# Designing a minibinder against an Asgard K Homology domain protein

The target is a K Homology domain-containing protein from the Asgard group, possibly one domain of a longer chain. Its binding site spans helices, strands and loops, and mixes arginines and lysines with glycines and hydrophobic side chains. The binder is a helical protein of 68 residues. All structures and effects on binding described here are computed, not measured.

Target sequence: MHFQETVRVPMERVGVIVGRNGRVRKRIEELTNTKIEVDSEGTVTIRSPEDSDDPVLAWRARDIIRAMARGFSPKNALTLIDEDARLVVVSLREIVGPSPNQLKRVAGRIIGERGRTRRVIERTTETKISVYGKTVSLIGFDPGLQYAHKAVDMLIGGAPHNAVYAMLERARRQMTRLEAELWEDTDL

Starting binder: SDESFAKEFEEYERYQKAVDEAIGKGDKELARELLKKLASNPDYRFVFEDLAEFYEDEFSDFFEKYLQ

The predicted pose of the binder on its target:
């Protein structure tokens, strides 16, 4: 069985995905055992070897490329090689409709004044967030990623920023408590 | 809750698209000029830092100068 995936990427992101002298693409191919080709219209084709029965690495390659298409650096996108890392893509247009003013307001609320809100979310939950075009995308690990996604949903829904920060502070405390309990278990 | 969030995002999006477009055309000099302008303005420093991460491979020596 062989697997082939296609991803359409914005033309301005093709350079990021390929990298200087093709080295980003080659790195993805090495890590995922895939062949990646990009055409002149921004269609990326990902192929696994004919003798591969495991599609998971091809799905990782697809997600890495999707992340870069949504504005992530190669460095941040490559964390998706870890089987526990997840990519979440939130379409602002599907949630708030086609109004340019509503899209801009919601995206601006997520970023916050001088980027502060996004930075607070990222630091508290150990995630990376990209606001690019009409999407907000997140890379991270649960449970932090779930809290980051909730923060984004609250902001889209109009929650006051102080309510979002209060939720994040409770989440930070809970993640710290869960980590302490894990250490106690290993001591037993 | 007011137009300030939308206005700040418009500036973010404008610079992000301009740098993306310059790099996509291979116009590295225009991209460097845009990045220099962002790096020198405290109000838009966060935009510069985001674009530095997006294009780390293309501008690594430039970022060493402005971030170290």
């Amino acid at each position: 069985m062989h697997f082939q995936e296609t991803v359409r990427v914005p033309m301005e992101r093709v350079g990021v995905i390929v990298g200087r002298n093709g080295r980003v693409r080659k790195r993805i191919e090495e890590l995922t055992n895939t062949k990646i080709e990009v055409d002149s219209e921004g269609t990326v084709t990902i192929r696994s070897p004919e003798d591969s029965d495991d599609p998971v690495l091809a799905w990782r390659a697809r997600d890495i490329i999707r992340a870069m298409a949504r504005g992530f650096s190669p460095k941040n996108a490559l964390t998706l090689i870890d089987e526990d890392a997840r990519l979440v893509v939130v379409s602002l247009r599907e949630i708030v409709g086609p109004s340019p003013n509503q899209l801009k307001r919601v995206a601006g609320r997520i970023i916050g004044e001088r980027g502060r809100t996004r930075r607070v979310i990222e630091r508290t939950t150990e995630t990376k967030i990209s606001v690019y075009g009409k999407t907000v995308s997140l890379i991270g690990f649960d449970p932090g990623l779930q809290y980051a996604h909730k923060a984004v949903d609250m902001l889209i829904g109009g929650a006051p920023h102080n309510a979002v920060y209060a939720m994040l502070e409770r989440a930070r405390r809970q993640m710290t408590r869960l980590e302490a309990e894990l250490w106690e278990d290993t001591d037993l | 809750s007011d137009e300030s969030f939308a206005k700040e995002f418009e500036e973010y999006e404008r610079y992000q698209k301009a740098v993306d477009e310059a790099i996509g055309k291979g116009d590295k000099e225009l991209a460097r000029e845009l990045l220099k302008k962002l790096a020198s303005n405290p109000d838009y420093r966060f935009v510069f830092e985001d674009l530095a991460e997006f294009y780390e491979d293309e501008f690594s020596d430039f970022f060493e100068k402005y971030l170290q």

Each variant is compared with the parent sequence, the best design up to that point. Edits always refer to the binder.

## 1. E8S and D43K

With E8S and D43K, predicted binding is essentially unchanged. Shortening Glu8 in helix 1 gives up packing on target Glu113 and a backbone hydrogen bond to Arg114, while reversing the charge of loop residue 43 breaks its salt bridge with Arg114. These contacts appear dispensable.

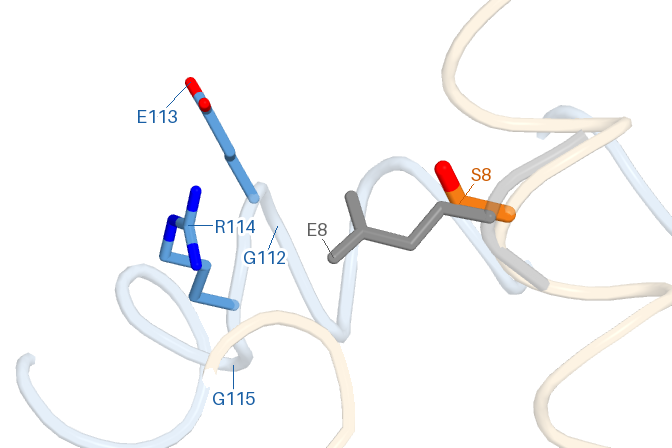
E8S beside target Glu113 and Arg114, with the old side chain gray, the new one orange and target residues blue. These views use one predicted model apiece and draw its polar contacts as dashes; a bond that most other predictions lack is treated as absent in the text.

## 2. D20Q

D20Q leaves the modelled interface about as good as before. Asp20 in helix 1 pairs with target Arg13 but lies near the like-charged Glu12. Neutral glutamine only grazes Arg13, so the lost attraction and relieved repulsion may cancel.

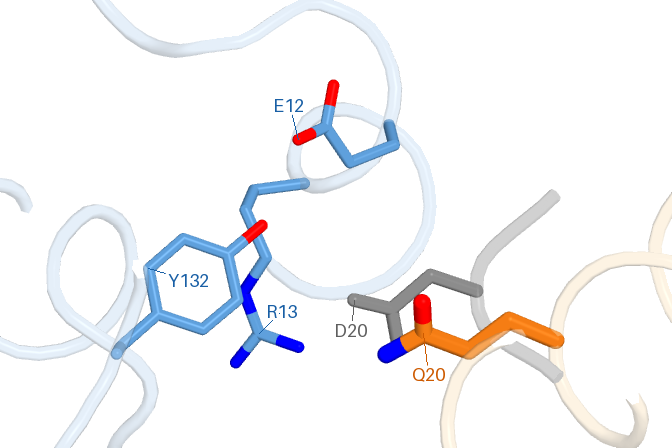
D20Q with target Glu12, Arg13 and Tyr132.

## 3. E13Q and D20Q

Combining E13Q with D20Q is predicted to stabilize the complex, and both are kept. Binder Glu13 in helix 1 only brushes target Gly133, and neither glutamine holds a steady contact, although binder Phe54 now packs on target Arg13. Since D20Q alone is neutral, E13Q seems to contribute, but the contacts do not show how.

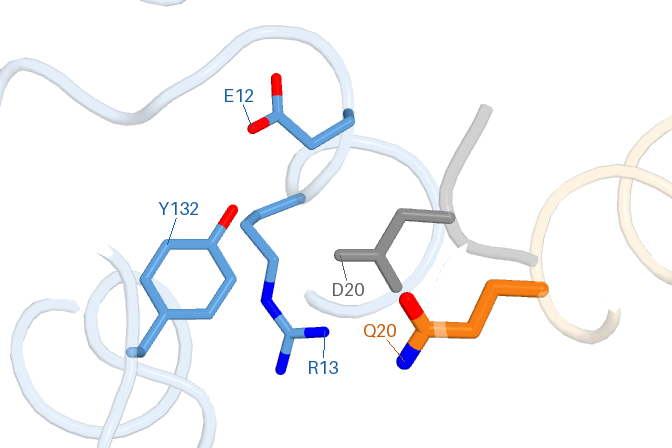
D20Q in this pair of edits, with target Glu12, Arg13 and Tyr132.

## 4. F9E and Y12Q

The variant carrying F9E and Y12Q is expected to be a far weaker binder. In the parent sequence, Phe9 in helix 1 packs on target Lys104, Ala107, Ile111 and Val131, and Tyr12 also covers Ile111. Polar replacements probably suit this hydrophobic patch poorly, though the variant cannot be placed reliably.

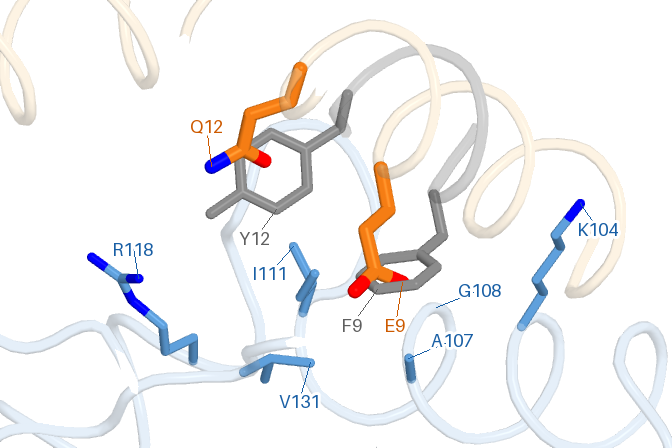
F9E and Y12Q with target Lys104, Ala107, Ile111 and Val131.

## 5. E10K and E56W

Predicted binding is reduced by E10K with E56W. Glu10 in helix 1 originally forms a salt bridge with target Lys104, while Glu56 in helix 3 scarcely reaches Lys75. The new binding geometry is uncertain, and neither edit can be singled out.

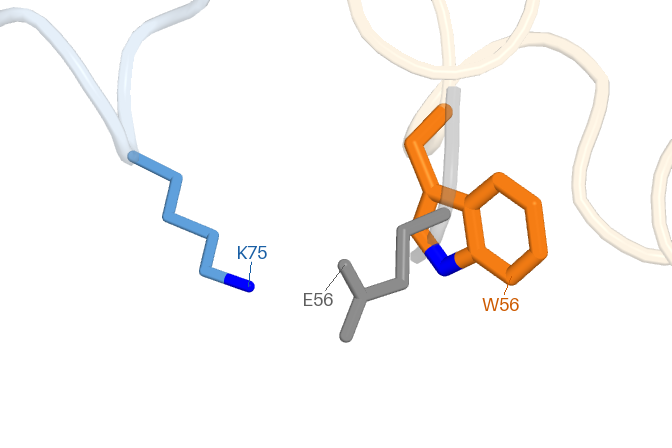
E56W near target Lys75.

## 6. F5L

The modelled interface improves with F5L, which joins the parent sequence. In helix 1, Phe5 lies on target Gly108, Arg109, Gly112 and His161; leucine retains the glycines and trades the others for Glu113. Binder Asp2 gains packing on Arg109, and Phe9 on Gly108. The smaller side chain may let the helix settle closer against this glycine-rich surface.

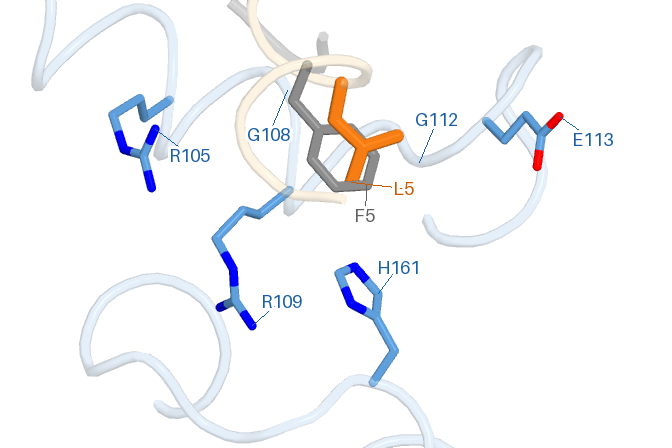
F5L with target Gly108, Arg109, Gly112, Glu113 and His161.

## 7. L35A

L35A is predicted to destabilize the complex. Neither residue at this helix 2 position makes steady contact with the target, so contacts offer no explanation. Leucine may support the binder's own fold.

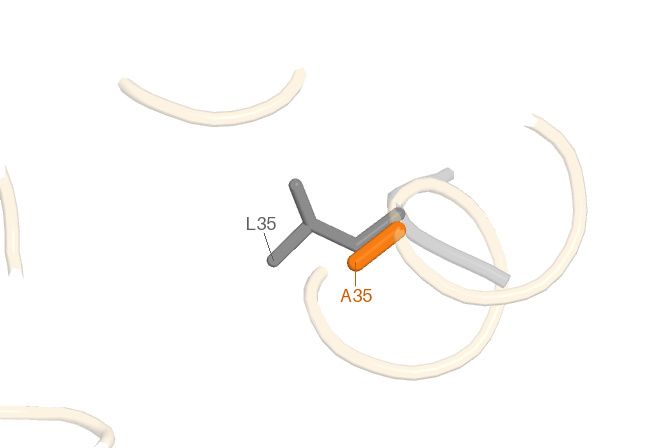
L35A, with no target residue close enough to be drawn.

## 8. F9E and E53R

With F9E and E53R, the modelled interface deteriorates sharply. The edits remove the Phe9 ring and replace Glu53, which hydrogen bonds from helix 3 to target Asn76. No reliable arrangement emerges, but the recurrence of F9E in a large loss suggests that the hydrophobic patch disfavors a carboxylate.

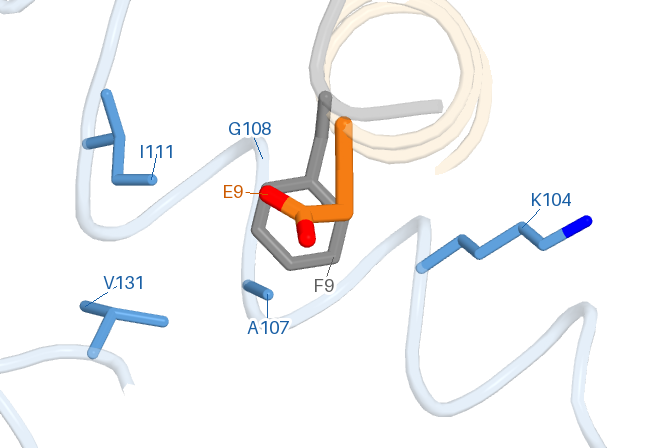
F9E laid onto the earlier design's pose, with target Lys104, Ala107, Ile111 and Val131.

## 9. A6G, S40K and F54D

Together, A6G, S40K and F54D give what is expected to be a stronger binder, and all are retained. In helix 3, Phe54 by now only skims target Arg13, Val16 and Gly71, whereas aspartate forms a salt bridge with Arg13 and packs on Val16. Binder Gln20 also gains a hydrogen bond to Arg13. Gly6 in helix 1 loosens alanine's packing on Lys104, and position 40 in helix 2 stays clear of the target. The new charge pair is a plausible, though unisolated, cause.

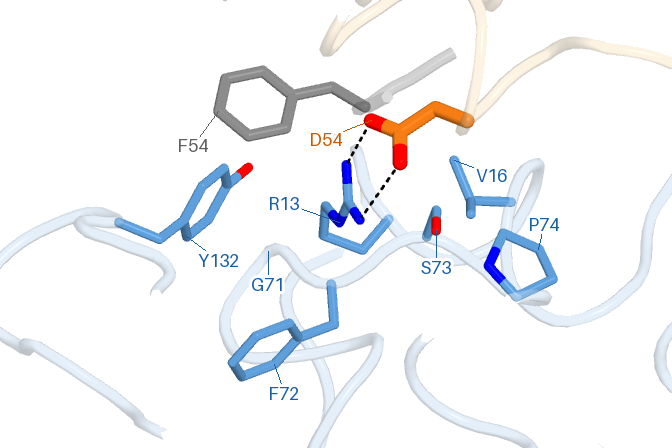
F54D with target Arg13, Val16 and Gly71.

## 10. E8M and Q16R

Predicted binding is improved by E8M and Q16R, and these helix 1 edits are carried forward. Methionine replaces a charge close to target Glu113 with packing on Ile111 and Gly112. Arg16 preserves glutamine's packing on target Tyr132 and adds a hydrogen bond to the Gly71 backbone, despite approaching the positive Arg13. Either edit could account for the gain.

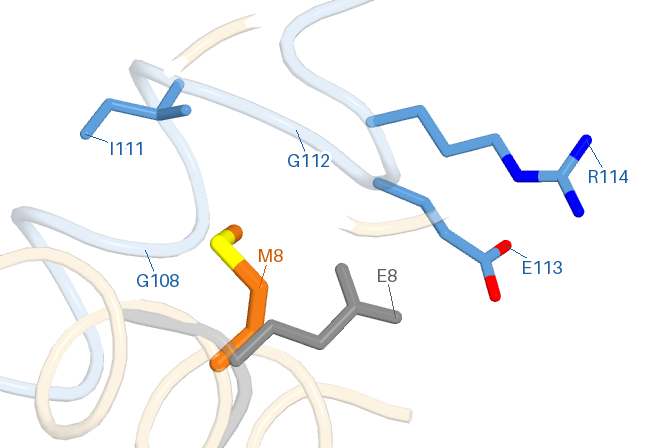
E8M with target Ile111, Gly112 and Glu113.

## 11. L5Y and F9L

L5Y with F9L is expected to make a weaker binder. Tyr5 exchanges target Glu113 for His161, resembling the original phenylalanine, and binder Asp2 loses its salt bridge with Arg109. Leu9 still packs on Lys104 and Ala107 but no longer reaches Ile111 or Val131. Both size changes may worsen the fit.

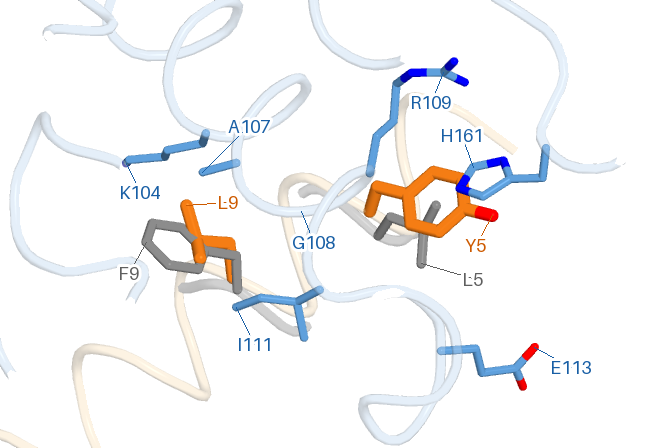
L5Y and F9L with target Lys104, Ala107, Ile111 and His161.

## 12. K7E and Y55F

K7E and Y55F have little effect on predicted binding. Position 7 in helix 1 has no lasting target contact with either charge. In helix 3, Phe55 packs on target Val16 as tyrosine does, suggesting that the hydroxyl is unnecessary.

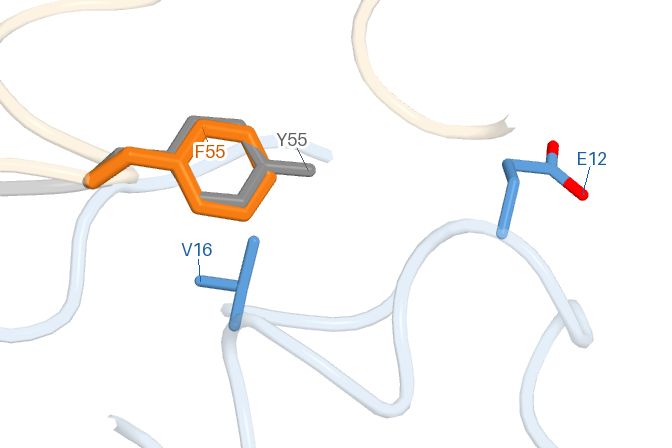
Y55F with target Glu12 and Val16.

## 13. Q20N and D43F

The modelled interface deteriorates with Q20N and D43F. Gln20 now packs on target Glu12 and hydrogen bonds to Arg13 and Tyr132; the shorter asparagine makes only glancing contact. Phe43 replaces the salt bridge to Arg114 with packing. Because variant 1 tolerates losing that bridge, shortening position 20 seems the likelier cause.

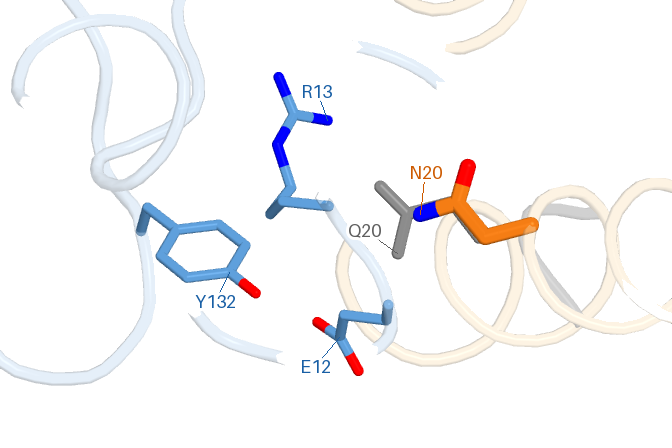
Q20N with target Glu12, Arg13 and Tyr132.

## 14. Q13N

After Q13N, predicted binding is about the same. Binder Gln13 only brushes target Gly133, so withdrawing to a shorter amide presumably costs little.

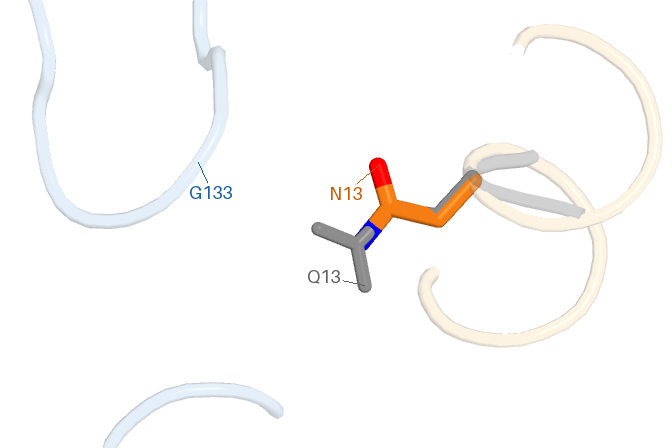
Q13N near target Gly133.

## 15. E10R

E10R is predicted neither to stabilize nor to destabilize the complex appreciably, although a salt bridge with target Lys104 becomes a meeting of like charges. The bridge thus seems expendable, which casts some suspicion on E56W in variant 5.

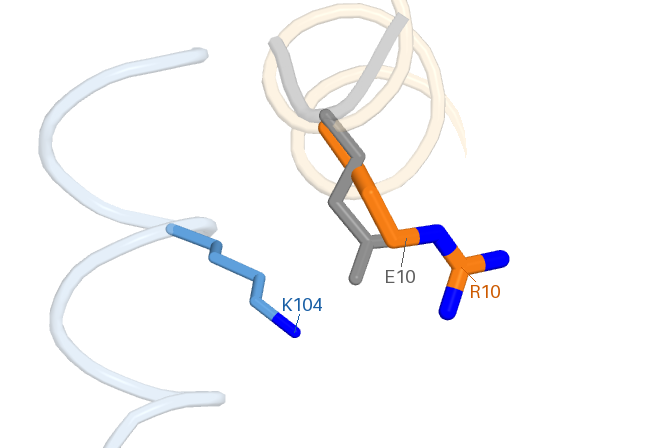
E10R beside target Lys104.

## 16. P42K and D57E

The modelled interface holds steady with P42K and D57E. In helix 3, the longer Glu57 turns faint contacts into a salt bridge with target Arg23 and a backbone hydrogen bond with Arg20. In the loop, Lys42 brings positive charge near Arg114, which proline only grazes. The effects may offset each other, or both be small.

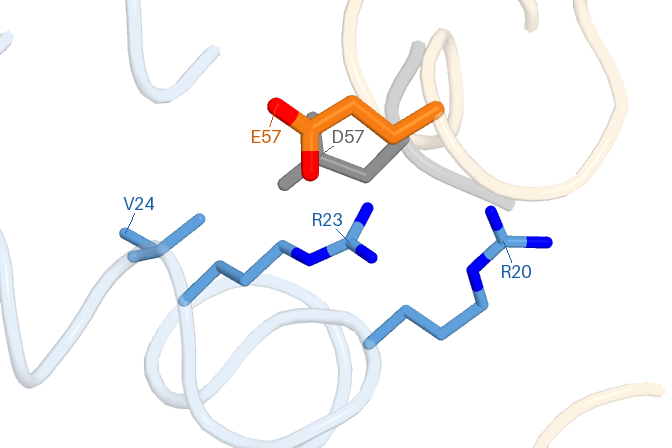
D57E with target Arg20, Arg23 and Val24.

## 17. Q13I and R16K

Q13I and R16K reduce predicted binding. Ile13 makes no steady contact, and Lys16 loses arginine's hold on target Gly71 and Tyr132. Binder Gln20 also loses its hydrogen bonds to Arg13 and Tyr132. Arginine's flat guanidinium group may organize this polar cluster, though Ile13 could share responsibility.

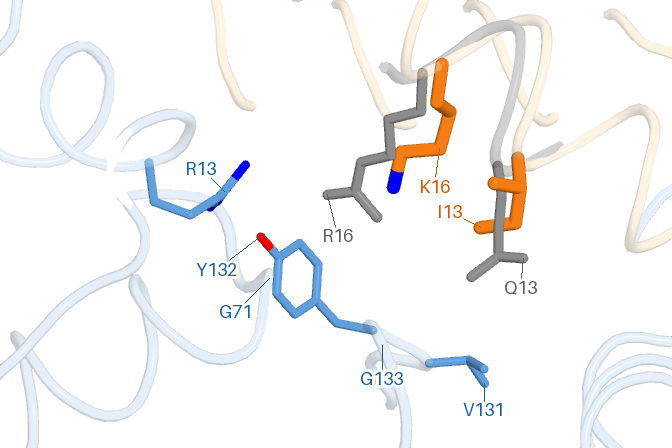
R16K and Q13I with target Arg13, Gly71, Tyr132 and Gly133.

## 18. F9M and R16Y

F9M with R16Y is predicted to destabilize the complex severely. Like leucine, Met9 misses target Ile111 and Val131, and binder Tyr12 also loses Ile111. Tyr16 hydrogen bonds to target Arg13 but gives up Gly71 and Tyr132, while Gln20 loses its bond to Arg13. Disturbing both regions at once may explain the size of the loss.

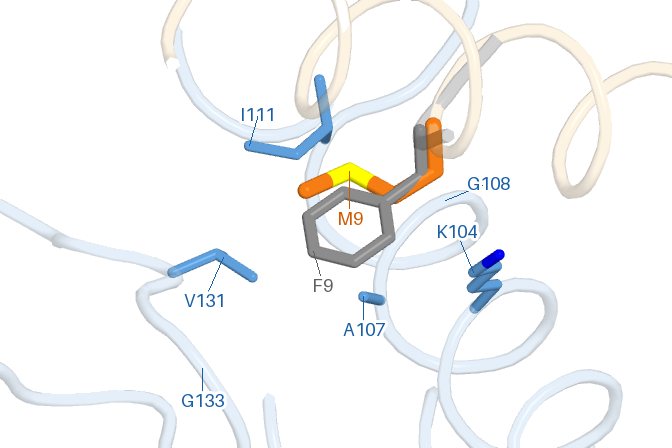
F9M with target Lys104, Ala107, Ile111 and Val131.

## The final design and the target's preferences

The best design is variant 10, carrying F5L, A6G, E8M, E13Q, Q16R, D20Q, S40K and F54D. Its interface is confidently modelled, and it is expected to be a far stronger binder than the starting design.

Final binder: SDESLGKMFEEYQRYRKAVQEAIGKGDKELARELLKKLAKNPDYRFVFEDLAEDYEDEFSDFFEKYLQ

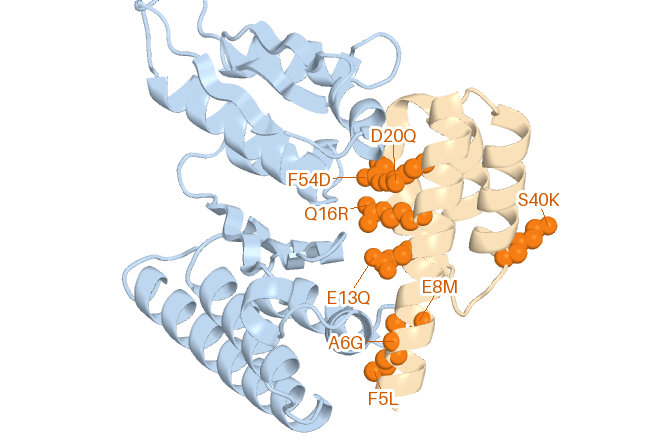
The final complex, with the target pale blue, the binder pale orange and side chains that differ from the start as orange spheres.

The predictions favor a hydrophobic face on helix 1: phenylalanine at position 9 reaching target Ile111 and Val131, leucine at 5 against Gly108 and Gly112, and Met8 and Tyr12 on Ile111. Every variant replacing Phe9 fares worse, though each includes another edit. Binder Phe46, never varied, also covers Ile111.

Around target Arg13, Gly71 and Tyr132, the models favor long polar side chains, Arg16 and Gln20, together with an acid at binder position 54. An aromatic ring at 55 rests on target Val16, and binder position 13 suits a neutral amide. Salt bridges to target Lys104, Arg114 and Arg23 appear less important.

The predictions argue against polar or smaller residues at binder position 9, aromatic bulk at 5, replacing Arg16, shortening Gln20, and trimming Leu35 even though it lies off the interface.